User: The target is an inhibitor of cysteine peptidase from Methylopila: MRNAAVSGLLAVAMAVATTGGACATDRIGARAKGVALSEAEAGRTIRLPAGVTSTLRLKTNPSTGYGWEVAQARNLAVKRPFGTVRNSRTSPGLVGAPETALIAITPRVKGPASLRLVYKRPWEKTVDRTLDFAFVAE
The starting minibinder is: GFSFEEFLREMKEAKTKKEARRLYKKHMKLIKKEMKKNPGSQELMKHFYLMAYMHRRQLEYLEELEEANQ
Where do they meet?

Advisor: Mostly along binder helix 3. Its Met45, Lys46 and Tyr49 gather around the target's loop residue Trp123, and its Tyr53 lies against target Pro62 and Ser63. Binder Arg56 and Arg57 form salt bridges with target Glu99, and binder Glu64 with target Arg86. All structures and changes in binding here are computed predictions, not measurements.

User: Should Q42L+R57M be considered a gain-of-binding variant?

Advisor: No, it is predicted to lose binding. Binder Gln42 only grazes target Trp123, while binder Arg57 pairs with target Glu99, which methionine cannot do. Losing that charge may matter, but the variant has no reliable pose to inspect.

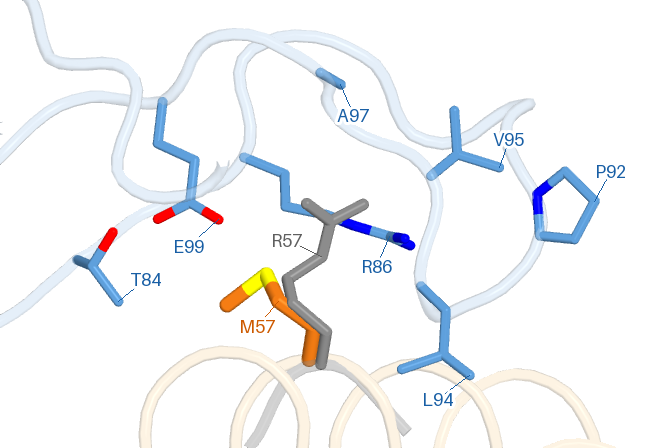
R57M overlaid on the parent's pose near target Arg86 and Glu99, with the old side chain gray, the new orange and the target blue. Dashes in these pictures mark polar contacts in a single prediction; a bond that most other predictions lack is treated as absent in the text.

User: How does K46F stack up against the parent sequence?

Advisor: Behind it in predicted binding. Binder Lys46 rests against target Trp123. A ring could plausibly do the same, but no dependable pose emerges, leaving the loss unexplained.

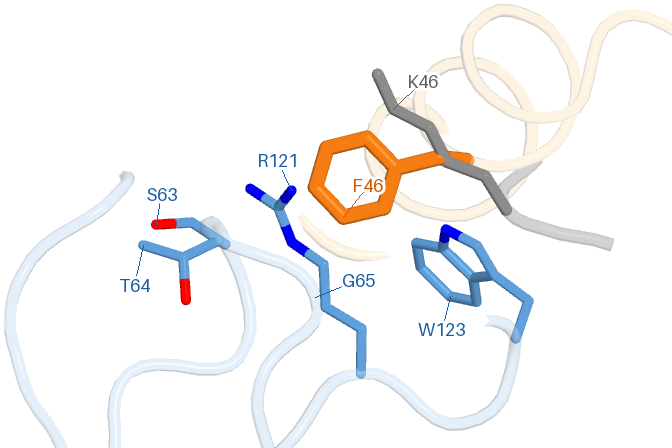
K46F beside target Thr64, Arg121 and Trp123.

User: Claim: K46E+R56H binds better than the parent sequence. Agree or disagree?

Advisor: Disagree; it is expected to bind worse. The changes reverse the charge beside target Trp123 and replace a partner of target Glu99 with shorter, mostly neutral histidine. That probably costs a salt bridge, though the pose is uncertain.

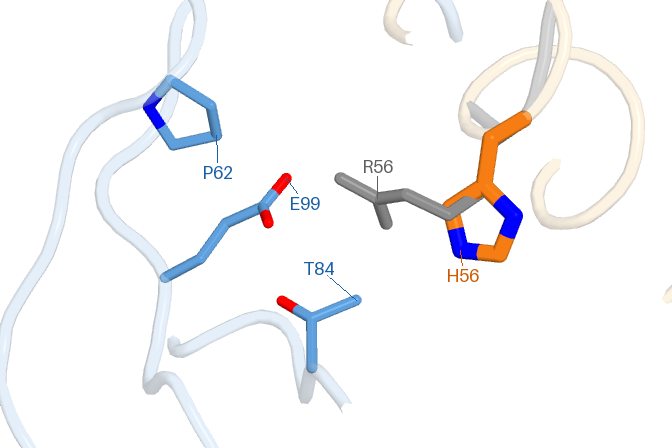
R56H overlaid on the parent's pose near target Thr84 and Glu99.

User: For Q42Y+R57F, which way does binding move?

Advisor: Neither way appreciably, as modelled. Binder Tyr42 hydrogen-bonds to target Trp123 and Glu124, where glutamine hardly reached. Binder Phe57 trades the salt bridge for contact with target Leu94 and Val95, and binder Tyr53 gains a hydrogen bond to the target's Gly96 backbone. Gains and losses may cancel, and the parent sequence stays.

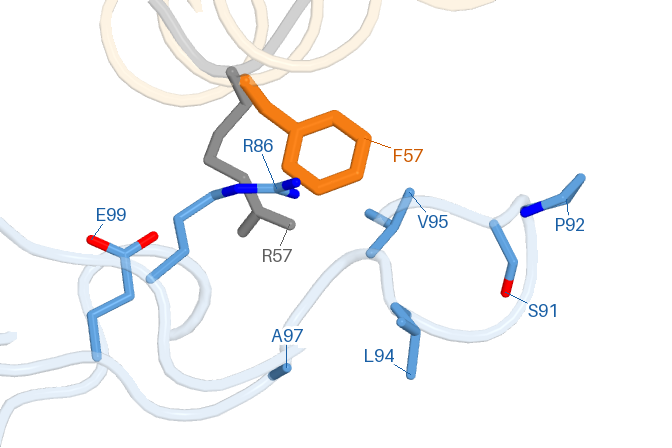
R57F near target Arg86, Leu94 and Val95.

User: Would you keep Y53F+R56H or drop it?

Advisor: Drop it; predicted binding suffers. Binder Tyr53, against target Pro62 and Ser63, loses its hydroxyl, and target Glu99 again loses an arginine partner. Either could matter, and the variant cannot be placed with confidence.

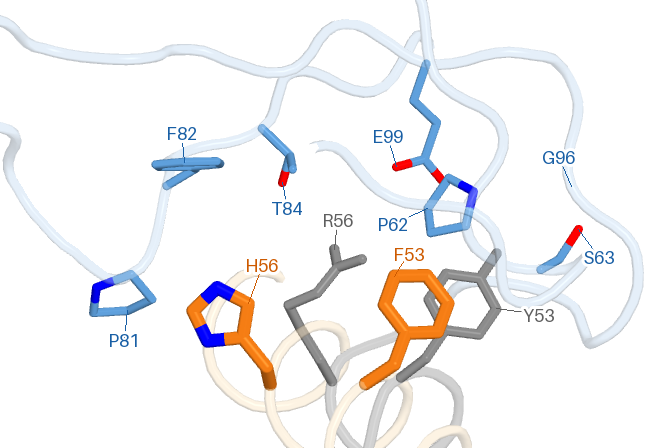
Y53F+R56H near target Pro62, Ser63 and Glu99.

User: Does A52P+M54F count as a gain-of-binding variant?

Advisor: Yes, it gains predicted binding and becomes the parent sequence. Binder Phe54 touches target Leu94 as methionine did, and its rigid ring may fit that hydrophobic spot better. Binder position 52 has no lasting contact either way, proline usually strains a helix, and binder Arg57 loses its salt bridge, so the contacts offer little explanation.

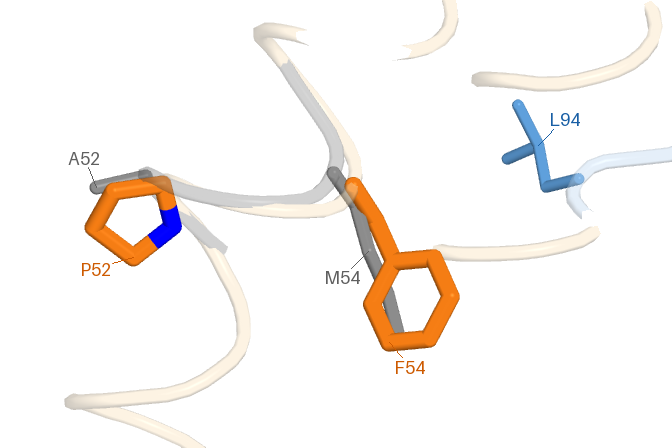
A52P+M54F with target Leu94.

User: How does Y61F compare with the parent sequence?

Advisor: It comes out ahead in the predictions and is carried forward. Both rings, late in binder helix 3, lie against target Pro92, while binder Arg57 gains hydrogen bonds to the backbone of target Ser91 and Pro92. Removing the hydroxyl may let that loop settle closer.

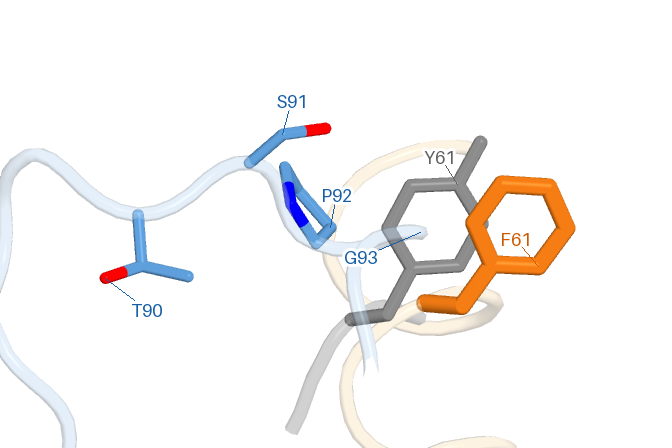
Y61F beside target Ser91, Pro92 and Gly93.

User: Claim: L50E+Y53D is a better binder than the parent sequence. Agree?

Advisor: Disagree; its computed binding is far worse. Binder Leu50 and Tyr53 cover target Ser63, and the tyrosine also meets target Pro62 and hydrogen-bonds to the Gly96 backbone. No trustworthy pose remains, possibly because the ring is gone and carboxylates are costly to bury.

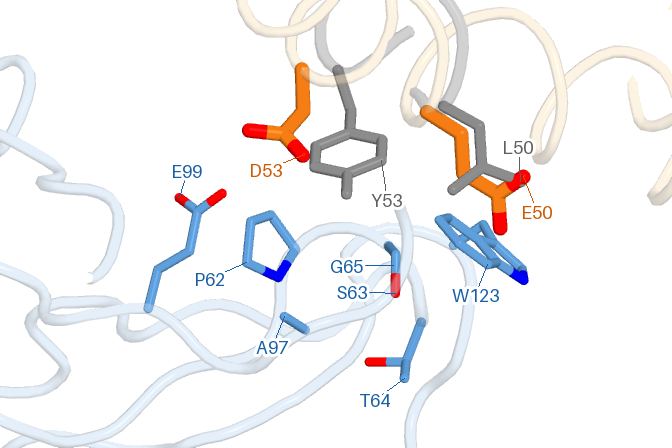
L50E+Y53D overlaid on the parent's pose near target Pro62 and Ser63.

User: For M45F+R57A, indicate the direction of any shift in binding.

Advisor: Sharply downward, by prediction. Binder Met45 contacts target Trp123, and binder Arg57 hydrogen-bonds to the backbone of target Ser91, Pro92 and Leu94. Alanine's side chain cannot make those bonds, a likely cost, although the pose is unresolved and the bulkier phenylalanine may contribute.

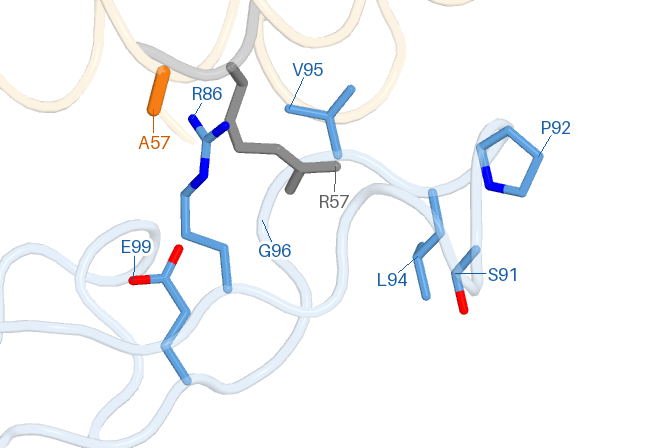
R57A near target Ser91, Pro92 and Leu94.

User: Keep or drop Y49H+P52E?

Advisor: Drop it; modelled binding weakens. Binder His49 retains tyrosine's contacts with target Pro122 and Trp123 but not Met1, and binder position 52 still has no steady partner. The pose shifts: binder Arg57 regains target Glu99, but hydrogen bonds to target Ser91, Pro92 and Gly96 disappear, which may explain the decline.

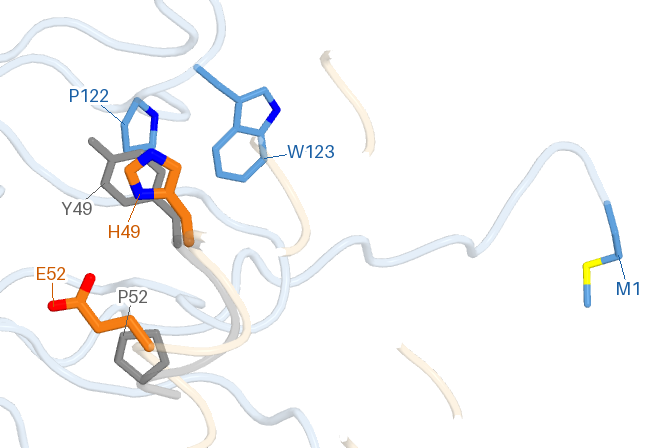
Y49H+P52E with target Met1, Pro122 and Trp123.

User: Is Q42E+F48M a gain-of-binding variant?

Advisor: No, a loss is predicted. Binder position 42 still just brushes target Trp123, and neither residue at binder position 48 engages the target steadily. Binder Arg57 exchanges its hydrogen bond to target Pro92 for the Glu99 salt bridge, so the effect may be indirect.

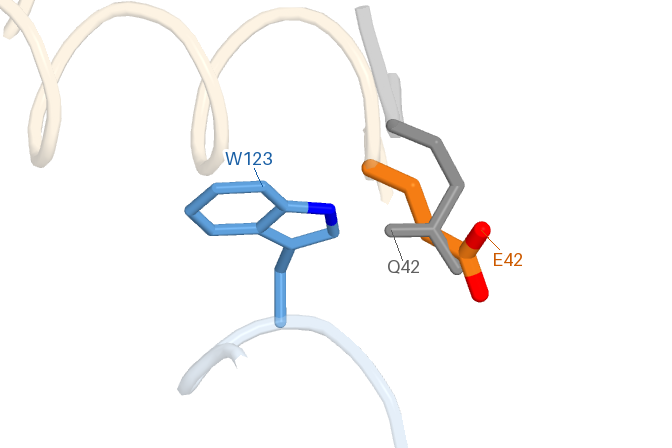
Q42E near target Trp123.

User: How does R56M+E64D stack up against the parent sequence?

Advisor: Far behind in expected binding. Binder Arg56 and Glu64 form salt bridges with target Glu99 and Arg86, respectively. Methionine has no charge and aspartate has less reach, so both bridges may fail, though there is no firm pose to check.

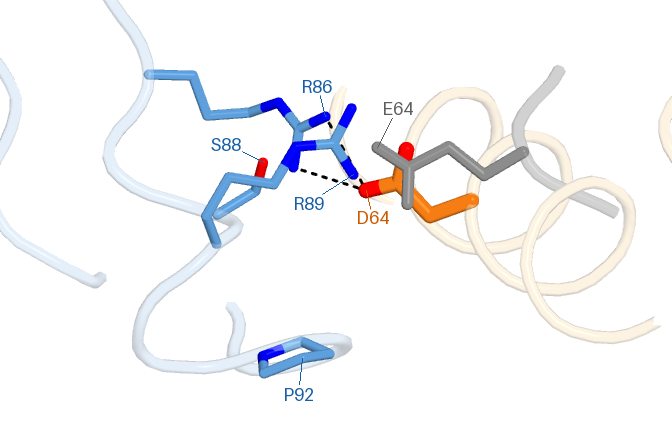
E64D near target Arg86 and Pro92.

User: Claim: Y49W+L50F improves on the parent sequence. Agree or disagree?

Advisor: Disagree; it is predicted to bind much worse. Binder Tyr49 fits against target Pro122 and Trp123, and binder Leu50 against target Ser63. The variant finds no convincing placement, perhaps because larger side chains crowd these spots.

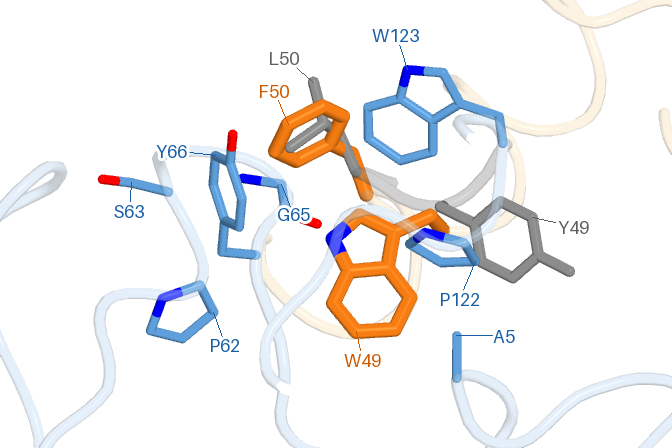
Y49W+L50F near target Ser63, Pro122 and Trp123.

User: In which direction, if any, does T16N+Q58Y move binding?

Advisor: Downward: computed binding deteriorates greatly. Neither Thr16, in a binder loop, nor Gln58, in binder helix 3, has a steady target contact, yet the pose becomes unreliable. The contacts do not explain this.

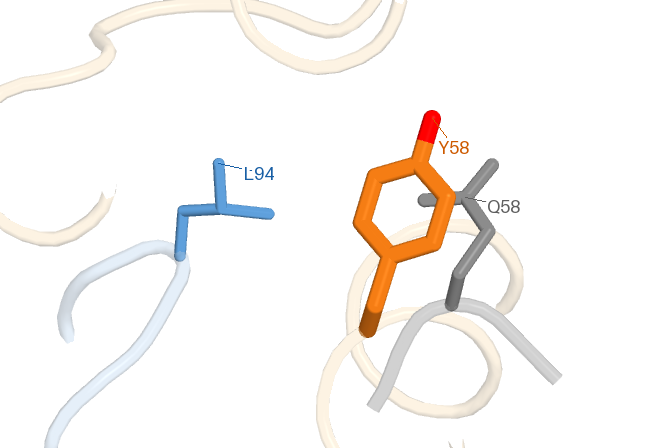
Q58Y with target Leu94.

User: Would you keep K46F on the current parent sequence?

Advisor: Drop it; predicted binding suffers again. This time binder Phe46 does sit against target Trp123, but so did lysine, and the ring picks up no new partner.

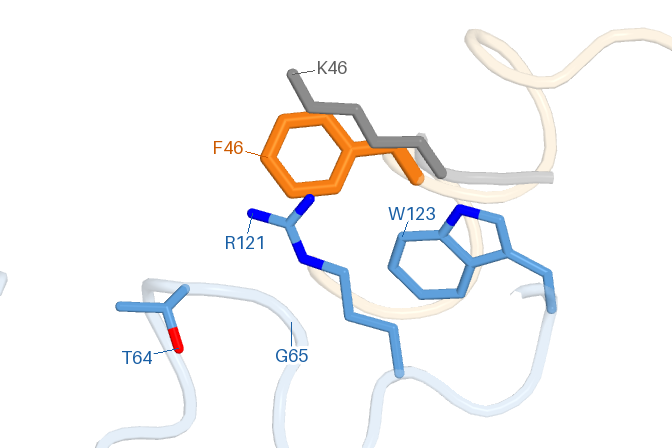
K46F near target Thr64, Gly65, Arg121 and Trp123.

User: Should L50T+Q58R be considered a gain-of-binding variant?

Advisor: Yes, it gains modelled binding and becomes the parent sequence. Binder Thr50 keeps leucine's contact with target Ser63, and a smaller, polar side chain may suit that spot. Binder Arg58, like glutamine, has no steady partner, but could still contribute. Elsewhere, binder Gln42 gains a hydrogen bond to target Trp123, binder Glu60 loses a salt bridge with target Arg86, and binder Lys46 now sits near the like-charged target Arg121.

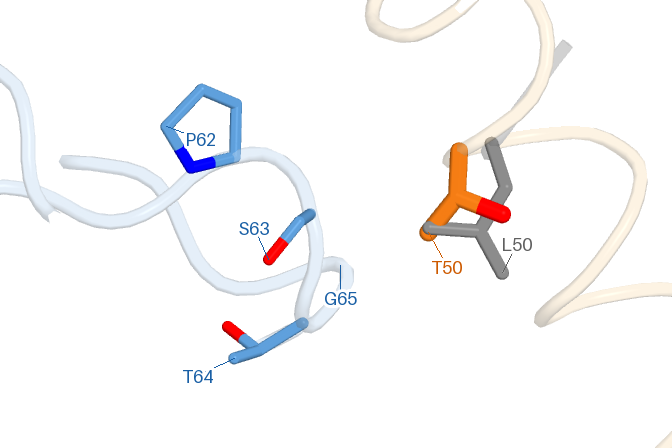
L50T beside target Ser63 and Thr64.

User: Where does F4Y+K46F stand against the parent sequence?

Advisor: Ahead in predicted binding, so both changes are carried forward. Binder Phe46 removes the positive charge near target Arg121 and nestles against target Thr64, Arg121 and Trp123. Since K46F alone lost earlier, the smaller binder Thr50, one helical turn away, may be making room. Position 4 in binder helix 1 has no stable target contact before or after, but a role for F4Y cannot be excluded.

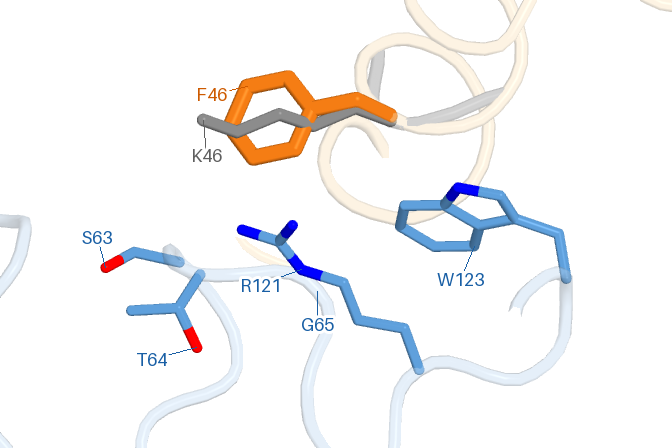
K46F with target Ser63, Thr64, Arg121 and Trp123.

User: Claim: R57H binds better than the parent sequence. Agree or disagree?

Advisor: Disagree; weaker binding is expected. Binder His57 keeps the hydrogen bond to the target's Leu94 backbone but loses those to Ser91 and Pro92, along with the salt bridge to target Glu99 that this parent has. Arginine's reach and charge seem to outweigh any repulsion from target Arg86.

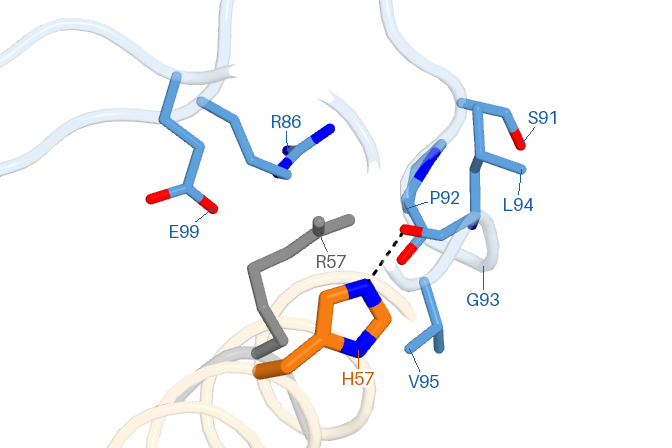
R57H near target Ser91, Pro92, Leu94 and Glu99.

User: Which design is best overall?

Advisor: The one carrying F4Y+K46F+L50T+A52P+M54F+Q58R+Y61F, which has a confidently modelled interface and is predicted to bind far better than the start: GFSYEEFLREMKEAKTKKEARRLYKKHMKLIKKEMKKNPGSQELMFHFYTMPYFHRRRLEFLEELEEANQ

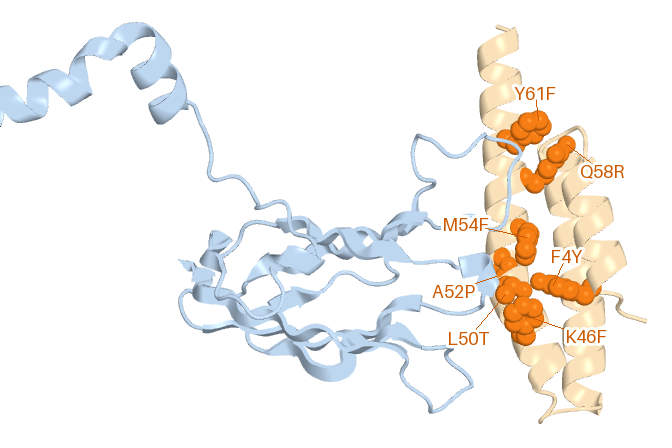
The final complex, with the target pale blue, the binder pale orange and side chains that differ from the start as orange spheres.

User: What does this target want from a binder?

Advisor: The predictions favor a helix that combines nonpolar packing with long, charged side chains. Around target Trp123, they favor binder Met45 and Tyr49, a hydrogen-bonding Gln42, and Phe46, though that ring succeeds only alongside Thr50, Arg58 and Tyr4. At target Ser63, they favor the binder's small Thr50 and aromatic Tyr53, which also bonds to the target's Gly96 backbone.

Along the target loop from Ser91 to Val95, they favor phenylalanine at binder positions 54 and 61, with binder Arg57 donating hydrogen bonds to the loop's backbone. Only Y61F shows its benefit in isolation; M54F arrives together with A52P. Binder Arg56 and Glu64 supply opposite charges for target Glu99 and Arg86.

The predictions argue against replacing binder Arg57 with histidine and, on the evidence of paired changes, against acids at binder positions 50 and 53, extra bulk at 49 and 50, and shortening or neutralizing the salt-bridging side chains at 56 and 64.